Designing a minibinder against an ABM domain-containing protein

This site on an ABM domain-containing protein poses a mixed chemical problem. A strand offers backbone hydrogen bonds, while the surface around it intersperses hydrophobic side chains with charged, mostly acidic ones. A binder has to cover the greasy parts without leaving polar groups buried and unpaired.

Target sequence: MAVIVTVEMPGGTQEQYEETIRLLEAADWFPVEGFLAHAAGPDGTGGWRVVDFWESEDAFLAFVEKARPIFEQAGVRTILPSVQQAVNVMLK

Starting design, a 64-residue minibinder: SNENEKELTYLWLYLKDKNGNVVKFLVIPFPPETEEEIEELVEFVKEYFGVDDIEVKIEKEVIR

This is the structural model for those sequences.
């Protein structure tokens, strides 16, 4: 079942996000199966928000486990994911 | 291939309003190791989302 994943990162910065992306793109296991789409930006409160679409919750969780050392290295301390069923996903 | 099975512990946080209705839930993939740290996280999340209470469930999953 496809999912919408909204990730709040209180206090997260653009620099931490960009470092995370750099490290992910350098990792030999990246990209992973089940990824559909990703959008990210400042949340208007001094933190960071990501909205992802994945083919399943398990695909998202497996990715996060592989990415754990990358998040730590980039200084990302708090990740608050909310997962909900995606009844539909439409990509241009 | 060699099985590199990992057991993952998640916290499911059910965020509740003043009437006890669940208005949001979170899946915390890297929970703190100690009960004290978990309580600190729960209080932070409560304040961050402006909710009255949080029900915590611990779930374990094996990934292959």

Every structure and binding outcome here comes from computation rather than experiment. Each mutant is made from, and compared with, the best design so far, called the baseline. Substitutions always refer to the binder.

1. F25T replaces an aromatic residue in the binder's second strand, where F25 makes a backbone hydrogen bond to target S82. The short version for F25T: better predicted binding. T25 keeps that bond, and binder V27 now rests against target L61. Threonine's preference for strands may help set this segment in place, though the contacts do not establish the cause. F25T enters the baseline.

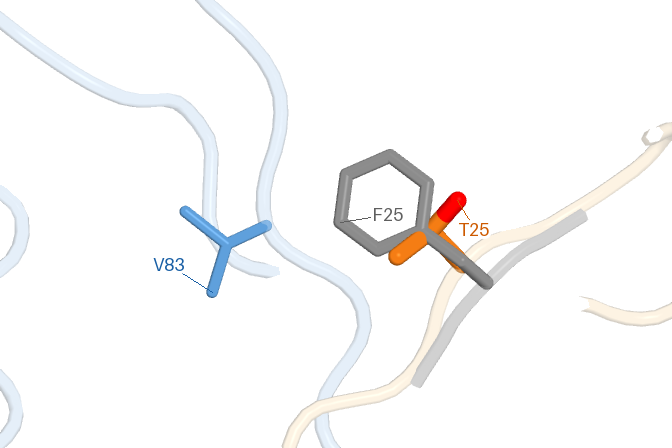
F25T near target V83, with the old side chain in gray, the new one in orange and the target in blue. The close-ups each come from a single predicted structure, whose polar contacts are dashed; the discussion ignores those that don't recur across predictions.

2. V27M + I28F + F30A + F49V alters several hydrophobic positions. Binder V27 touches target L61 and pairs its backbone with P81, while binder I28 only grazes target I79 and L80. Binder F30 lies against target V64, R68 and F71, and binder F49 against target E8 and L80. Predicted standing against the baseline: this set underperforms it by a wide margin. The mutant cannot be placed reliably on the target. Crowding along the strand and lost aromatic surface are both plausible, but no single substitution can be blamed. The set is dropped.

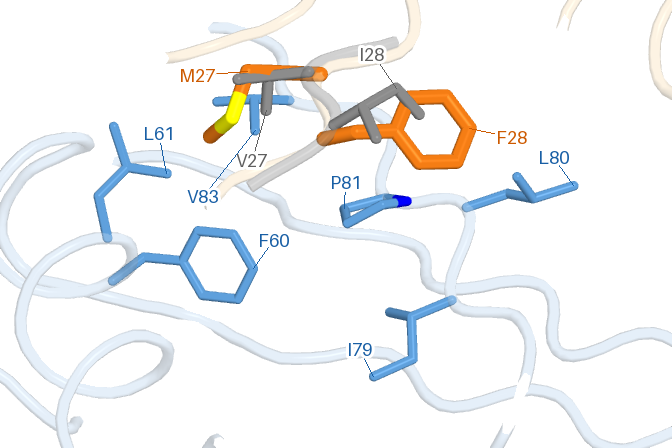
V27M and I28F, laid onto the earlier design's pose, with target F60, L61, I79, L80, P81 and V83.

3. P29I changes the loop proline just after the second strand, which sits against target V64 and P81. Carrying P29I, the binder is expected to interact with the target far more weakly than the baseline does. Its bound position is uncertain. Proline probably serves both as a compact contact and as a backbone restraint for the loop, a combination isoleucine cannot supply. P29 stays.

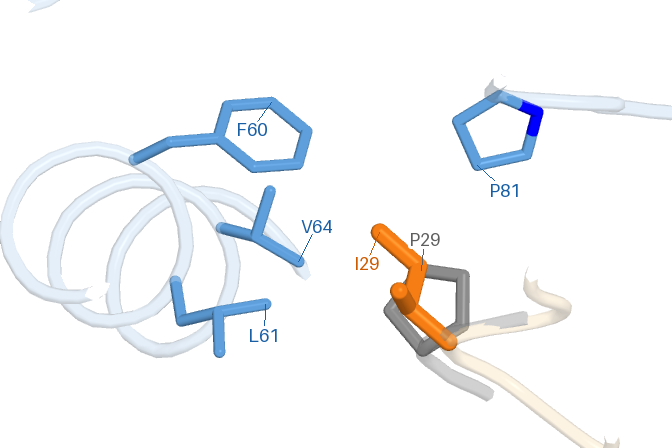
P29I with target F60, L61, V64 and P81.

4. V45M lengthens a side chain in the binder's helix that touches target L80. The short version for V45M: much worse predicted binding. No dependable bound arrangement emerges, so the reason is conjecture: methionine may be too long for the space between the helix and the target. The baseline keeps V45.

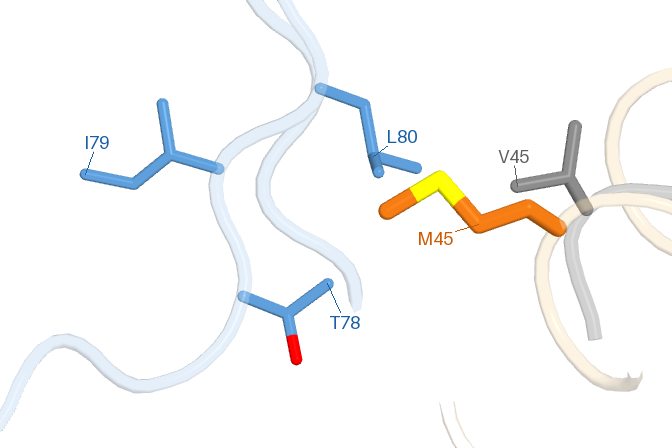
V45M beside target T78, I79 and L80.

5. L8E + F30L + F44M + E61S spans the first strand, loop, helix and third strand. Binder L8 touches target E65, binder F30 meets target V64, R68 and F71, and binder F44 covers target P10. Binder E61 has no consistent partner. Set against the baseline, this mutant is predicted to underperform. Its placement is too uncertain to read contacts from. A new carboxylate near target E65 could be repelled, and the aromatic rings could be missed, but these effects are not separated. None is carried forward.

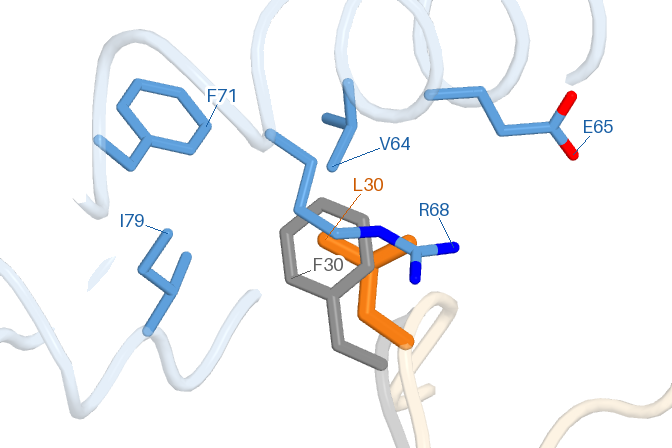
F30L with target V64, E65, R68, F71 and I79.

6. V27F enlarges the second-strand residue that contacts target L61 and hydrogen-bonds to the backbone of target P81. With V27F, the modelled interaction is weaker than the baseline's. There is no trustworthy model of the new contacts. A phenyl ring may need more room than is available while the two backbones stay paired. V27 is retained.

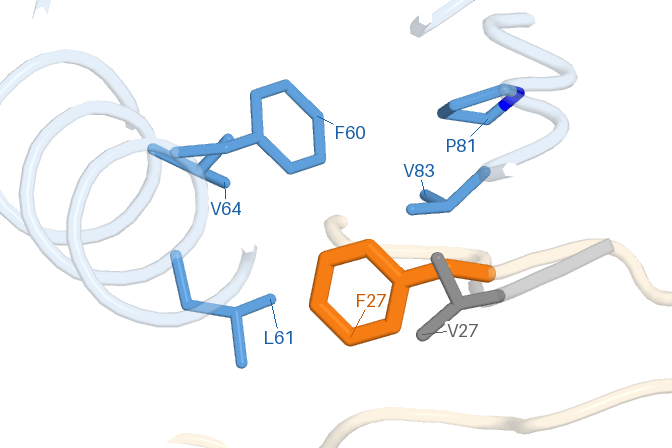
V27F among target F60, L61, V64, P81 and V83.

7. Y48N puts a small amide in place of a helix tyrosine that lies against target E8 and P10. In short, Y48N gives worse predicted binding. The complex has no well-defined geometry. Asparagine can form hydrogen bonds, but it probably lacks the reach and flat surface to cover this patch. Y48 stays.

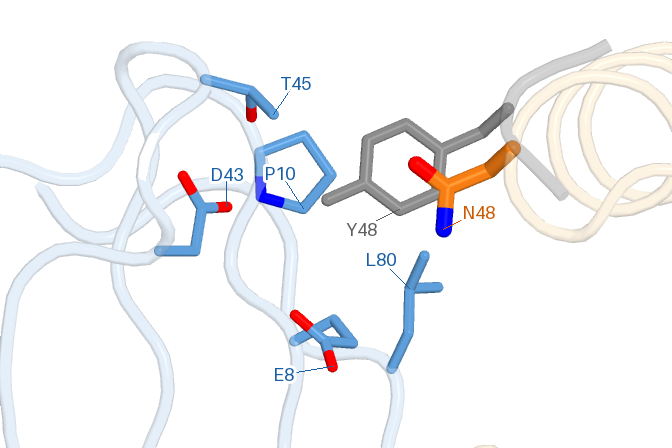
Y48N with target E8, P10, D43, T45 and L80.

8. Y48L exchanges the same tyrosine, still against target E8 and P10, for an aliphatic side chain. Computed standing against the baseline: far below it. Again the binder finds no convincing placement. Since neither asparagine nor leucine stands in for tyrosine, the position seems to need something more specific than polarity or hydrophobicity, perhaps the ring, its hydroxyl or both. The baseline is unchanged.

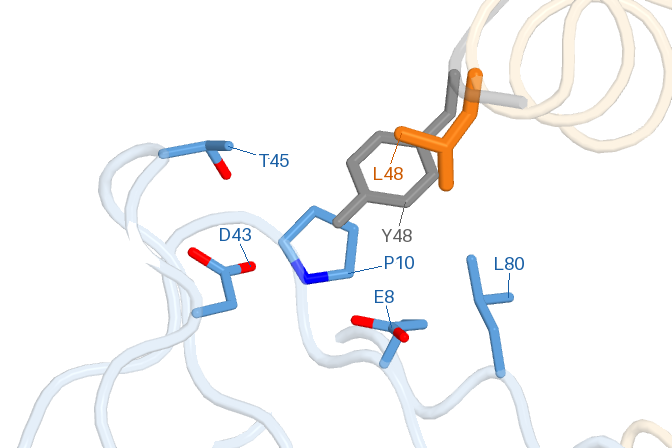
Y48L with target E8, P10, D43, T45 and L80.

9. W12R replaces a first-strand tryptophan that leans on target E57. Carrying W12R, the binder forms a predicted interaction far stronger than that of the baseline. R12 makes a salt bridge with target E57, binder L8 gains contact with target L61, and binder V27 reaches target V83. A positive guanidinium likely suits the carboxylate better than a neutral indole does, and the sheet may settle closer as a result. W12R joins the baseline.

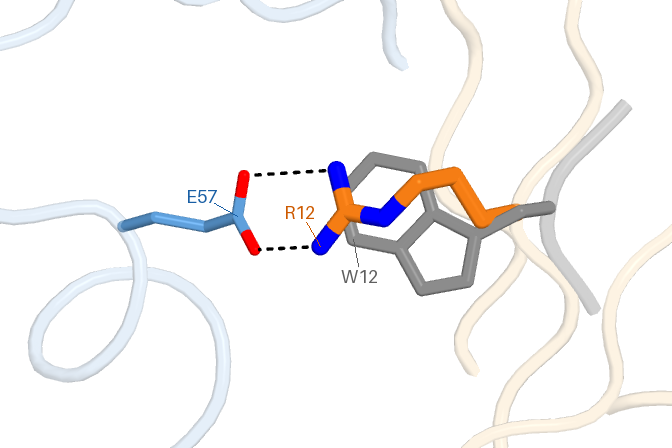
W12R beside target E57.

10. K6N removes a first-strand lysine that lies along target E65 and forms a salt bridge with it. The short version for K6N: about the same predicted binding. N6 makes no lasting contact with the target. The ion pair apparently contributes little, perhaps because its attraction only just repays the cost of displacing water and ordering a flexible side chain. K6N is not adopted.

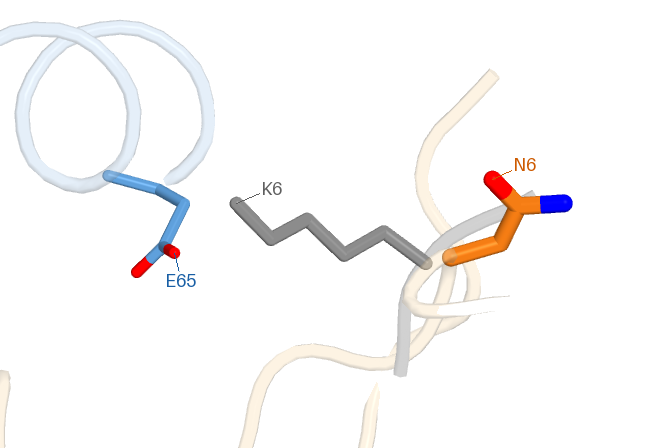
K6N beside target E65.

11. Y10N shrinks a first-strand residue that rests on target L61. Predicted standing against the baseline: roughly level with it. N10 still touches target L61, although binder L8 loses its contact with that leucine and binder E59 comes near the like charge of target E57. The tyrosine ring therefore seems dispensable in this setting. The baseline keeps Y10.

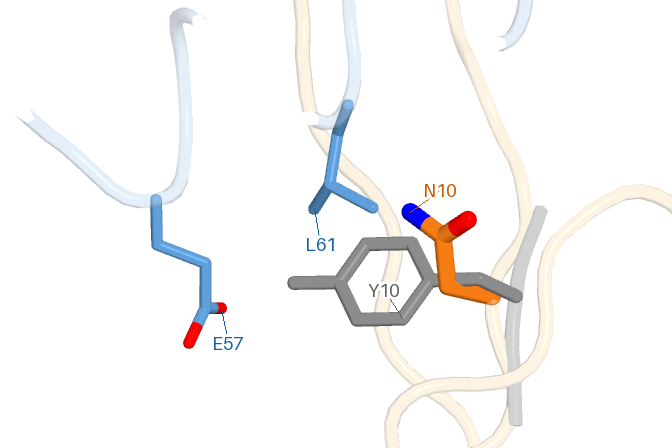
Y10N with target E57 and L61.

12. L26F introduces a ring in the second strand, where leucine contacts target P81 and S82. With L26F, the binder is expected to hold the target far more weakly than the baseline does. F26 touches target E8, L80 and S82, while binder V27 and V45 gain packing against target P81 and L80, respectively. However, binder T25 trades its backbone pairing with target V83 for a hydrogen bond to S82, and binder K6 and K24 lose their packing against target E65 and S82. The larger ring may distort the strand pairing at a cost the added contacts cannot repay. L26 stays.

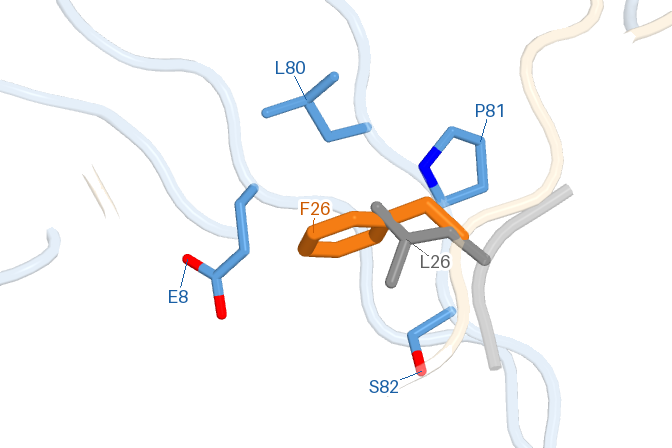
L26F with target E8, L80, P81 and S82.

13. P29G strips the ring from the loop proline, which in this baseline nestles against target V64, I79 and P81. In short, P29G gives much worse predicted binding. G29 merely brushes target V64. Glycine removes packing surface and probably loosens the loop. Taken with P29I, this suggests that proline's particular shape and stiffness matter. P29 is kept.

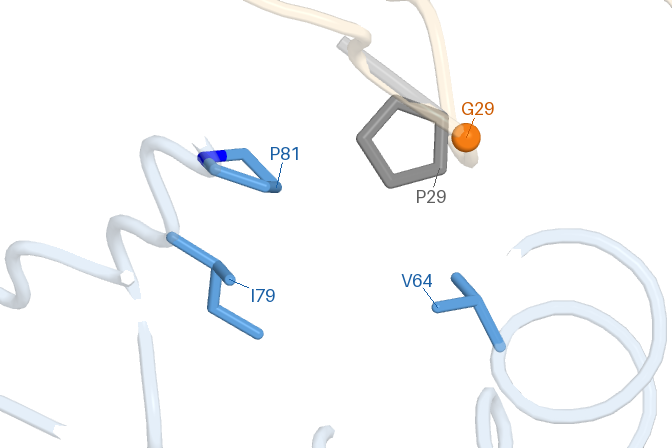
P29G with target V64, I79 and P81.

14. F44I swaps the helix phenylalanine that covers target P10 for a beta-branched residue. Compared with the baseline, it is predicted to underperform. I44 has no persistent target contact, and binder K6 no longer lies against target E65. Aromatic faces stack well on proline, and the shorter isoleucine probably cannot reach it. F44 remains.

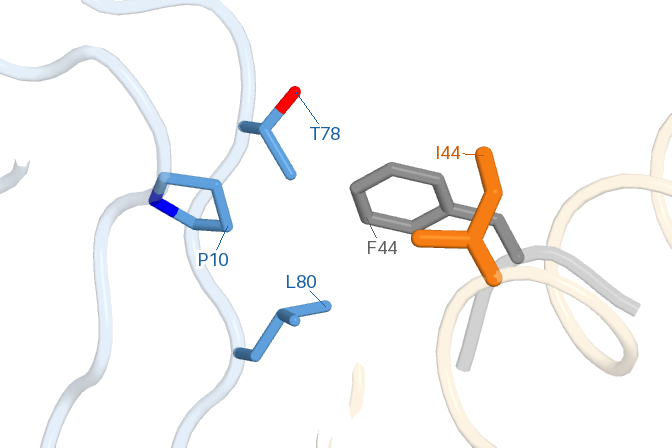
F44I with target P10, T78 and L80.

15. K6A + L8Y + Y10F + E61L alters the first and third strands. Binder K6 forms a salt bridge with target E65, binder L8 touches target L61 and E65, and binder Y10 rests on target L61. Binder E61 sits near the like charge of target D58. Carrying this set, the binder forms a stronger modelled interaction than the baseline does. A6 has no regular partner, Y8 lies against target E65, and F10 stays on target L61. The binder's new L61 meets target D58 and L61, while binder T25 and F30 add contacts with target V83 and E65, respectively. Exchanging charge repulsion for nonpolar packing may help, but the gain belongs to the whole set, which enters the baseline.

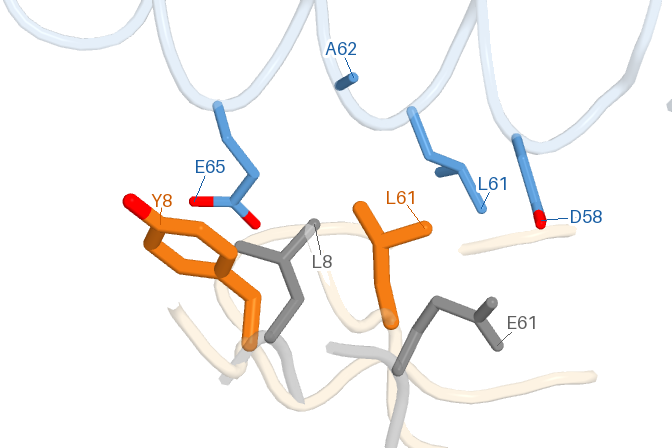
E61L and L8Y with target D58, L61, A62 and E65.

16. I28W places an indole in the second strand, where isoleucine touches target L80. The short version for I28W: much worse predicted binding. W28 still contacts target L80, as binder F44 now does too, while binder F30 loses target E65. These small shifts do not explain so large a drop, though strain from fitting the bulky ring is possible. I28 stays.

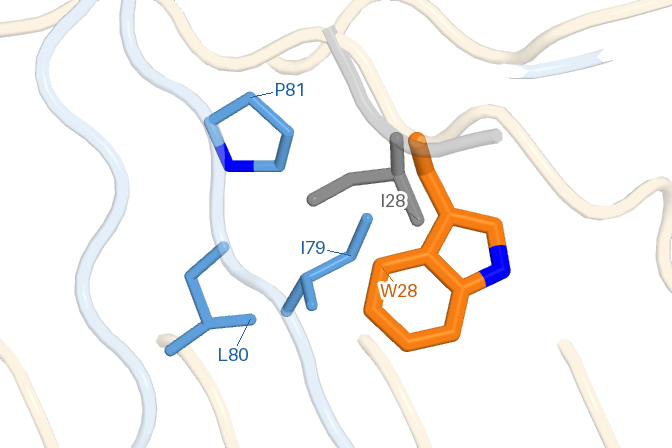
I28W with target I79, L80 and P81.

The best design overall is mutant 15, which carries K6A + L8Y + Y10F + W12R + F25T + E61L. It is predicted to bind far better than the start, and its interface is modelled with confidence.

Final sequence: SNENEAEYTFLRLYLKDKNGNVVKTLVIPFPPETEEEIEELVEFVKEYFGVDDIEVKIEKLVIR

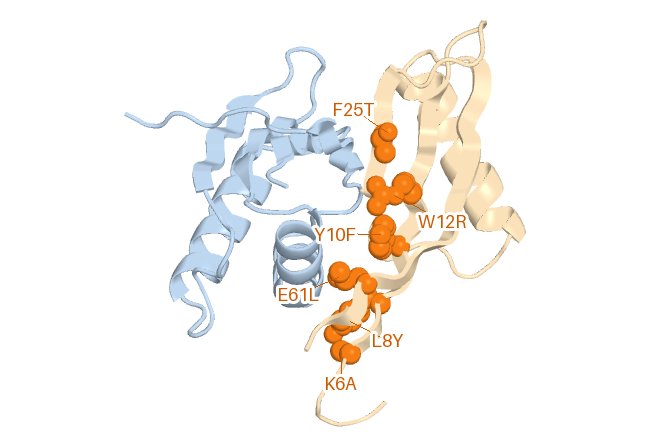
The final complex, with the target in pale blue, the binder in pale orange and side chains that differ from the start as orange spheres.

For this target, the predictions favor a binder strand that pairs through T25 and V27 with the backbone of target V83 and P81. Side chains along it do best at modest size: threonine at binder position 25 and aliphatic residues at 26 to 28. In the following loop they favor proline at 29, with binder F30 lying against target V64, E65, R68 and F71. On the binder's helix, they favor aromatic residues at 44 and 48 over target P10 and a compact valine at 45, while binder F49 covers target E8 and L80. The evidence for binder F30 and F49 is less direct, since both change only in combinations.

Facing the target's acidic helix, the predictions favor arginine at binder position 12, paired with target E57. They also favor, as a group, alanine at 6, aromatics at 8 and 10, and leucine at 61, although positions 6 and 10 each tolerate asparagine. The changes they argue against are bulky rings at binder positions 26 to 28, loss of the loop proline, a longer side chain at 45, and nonaromatic replacements at 44 or 48.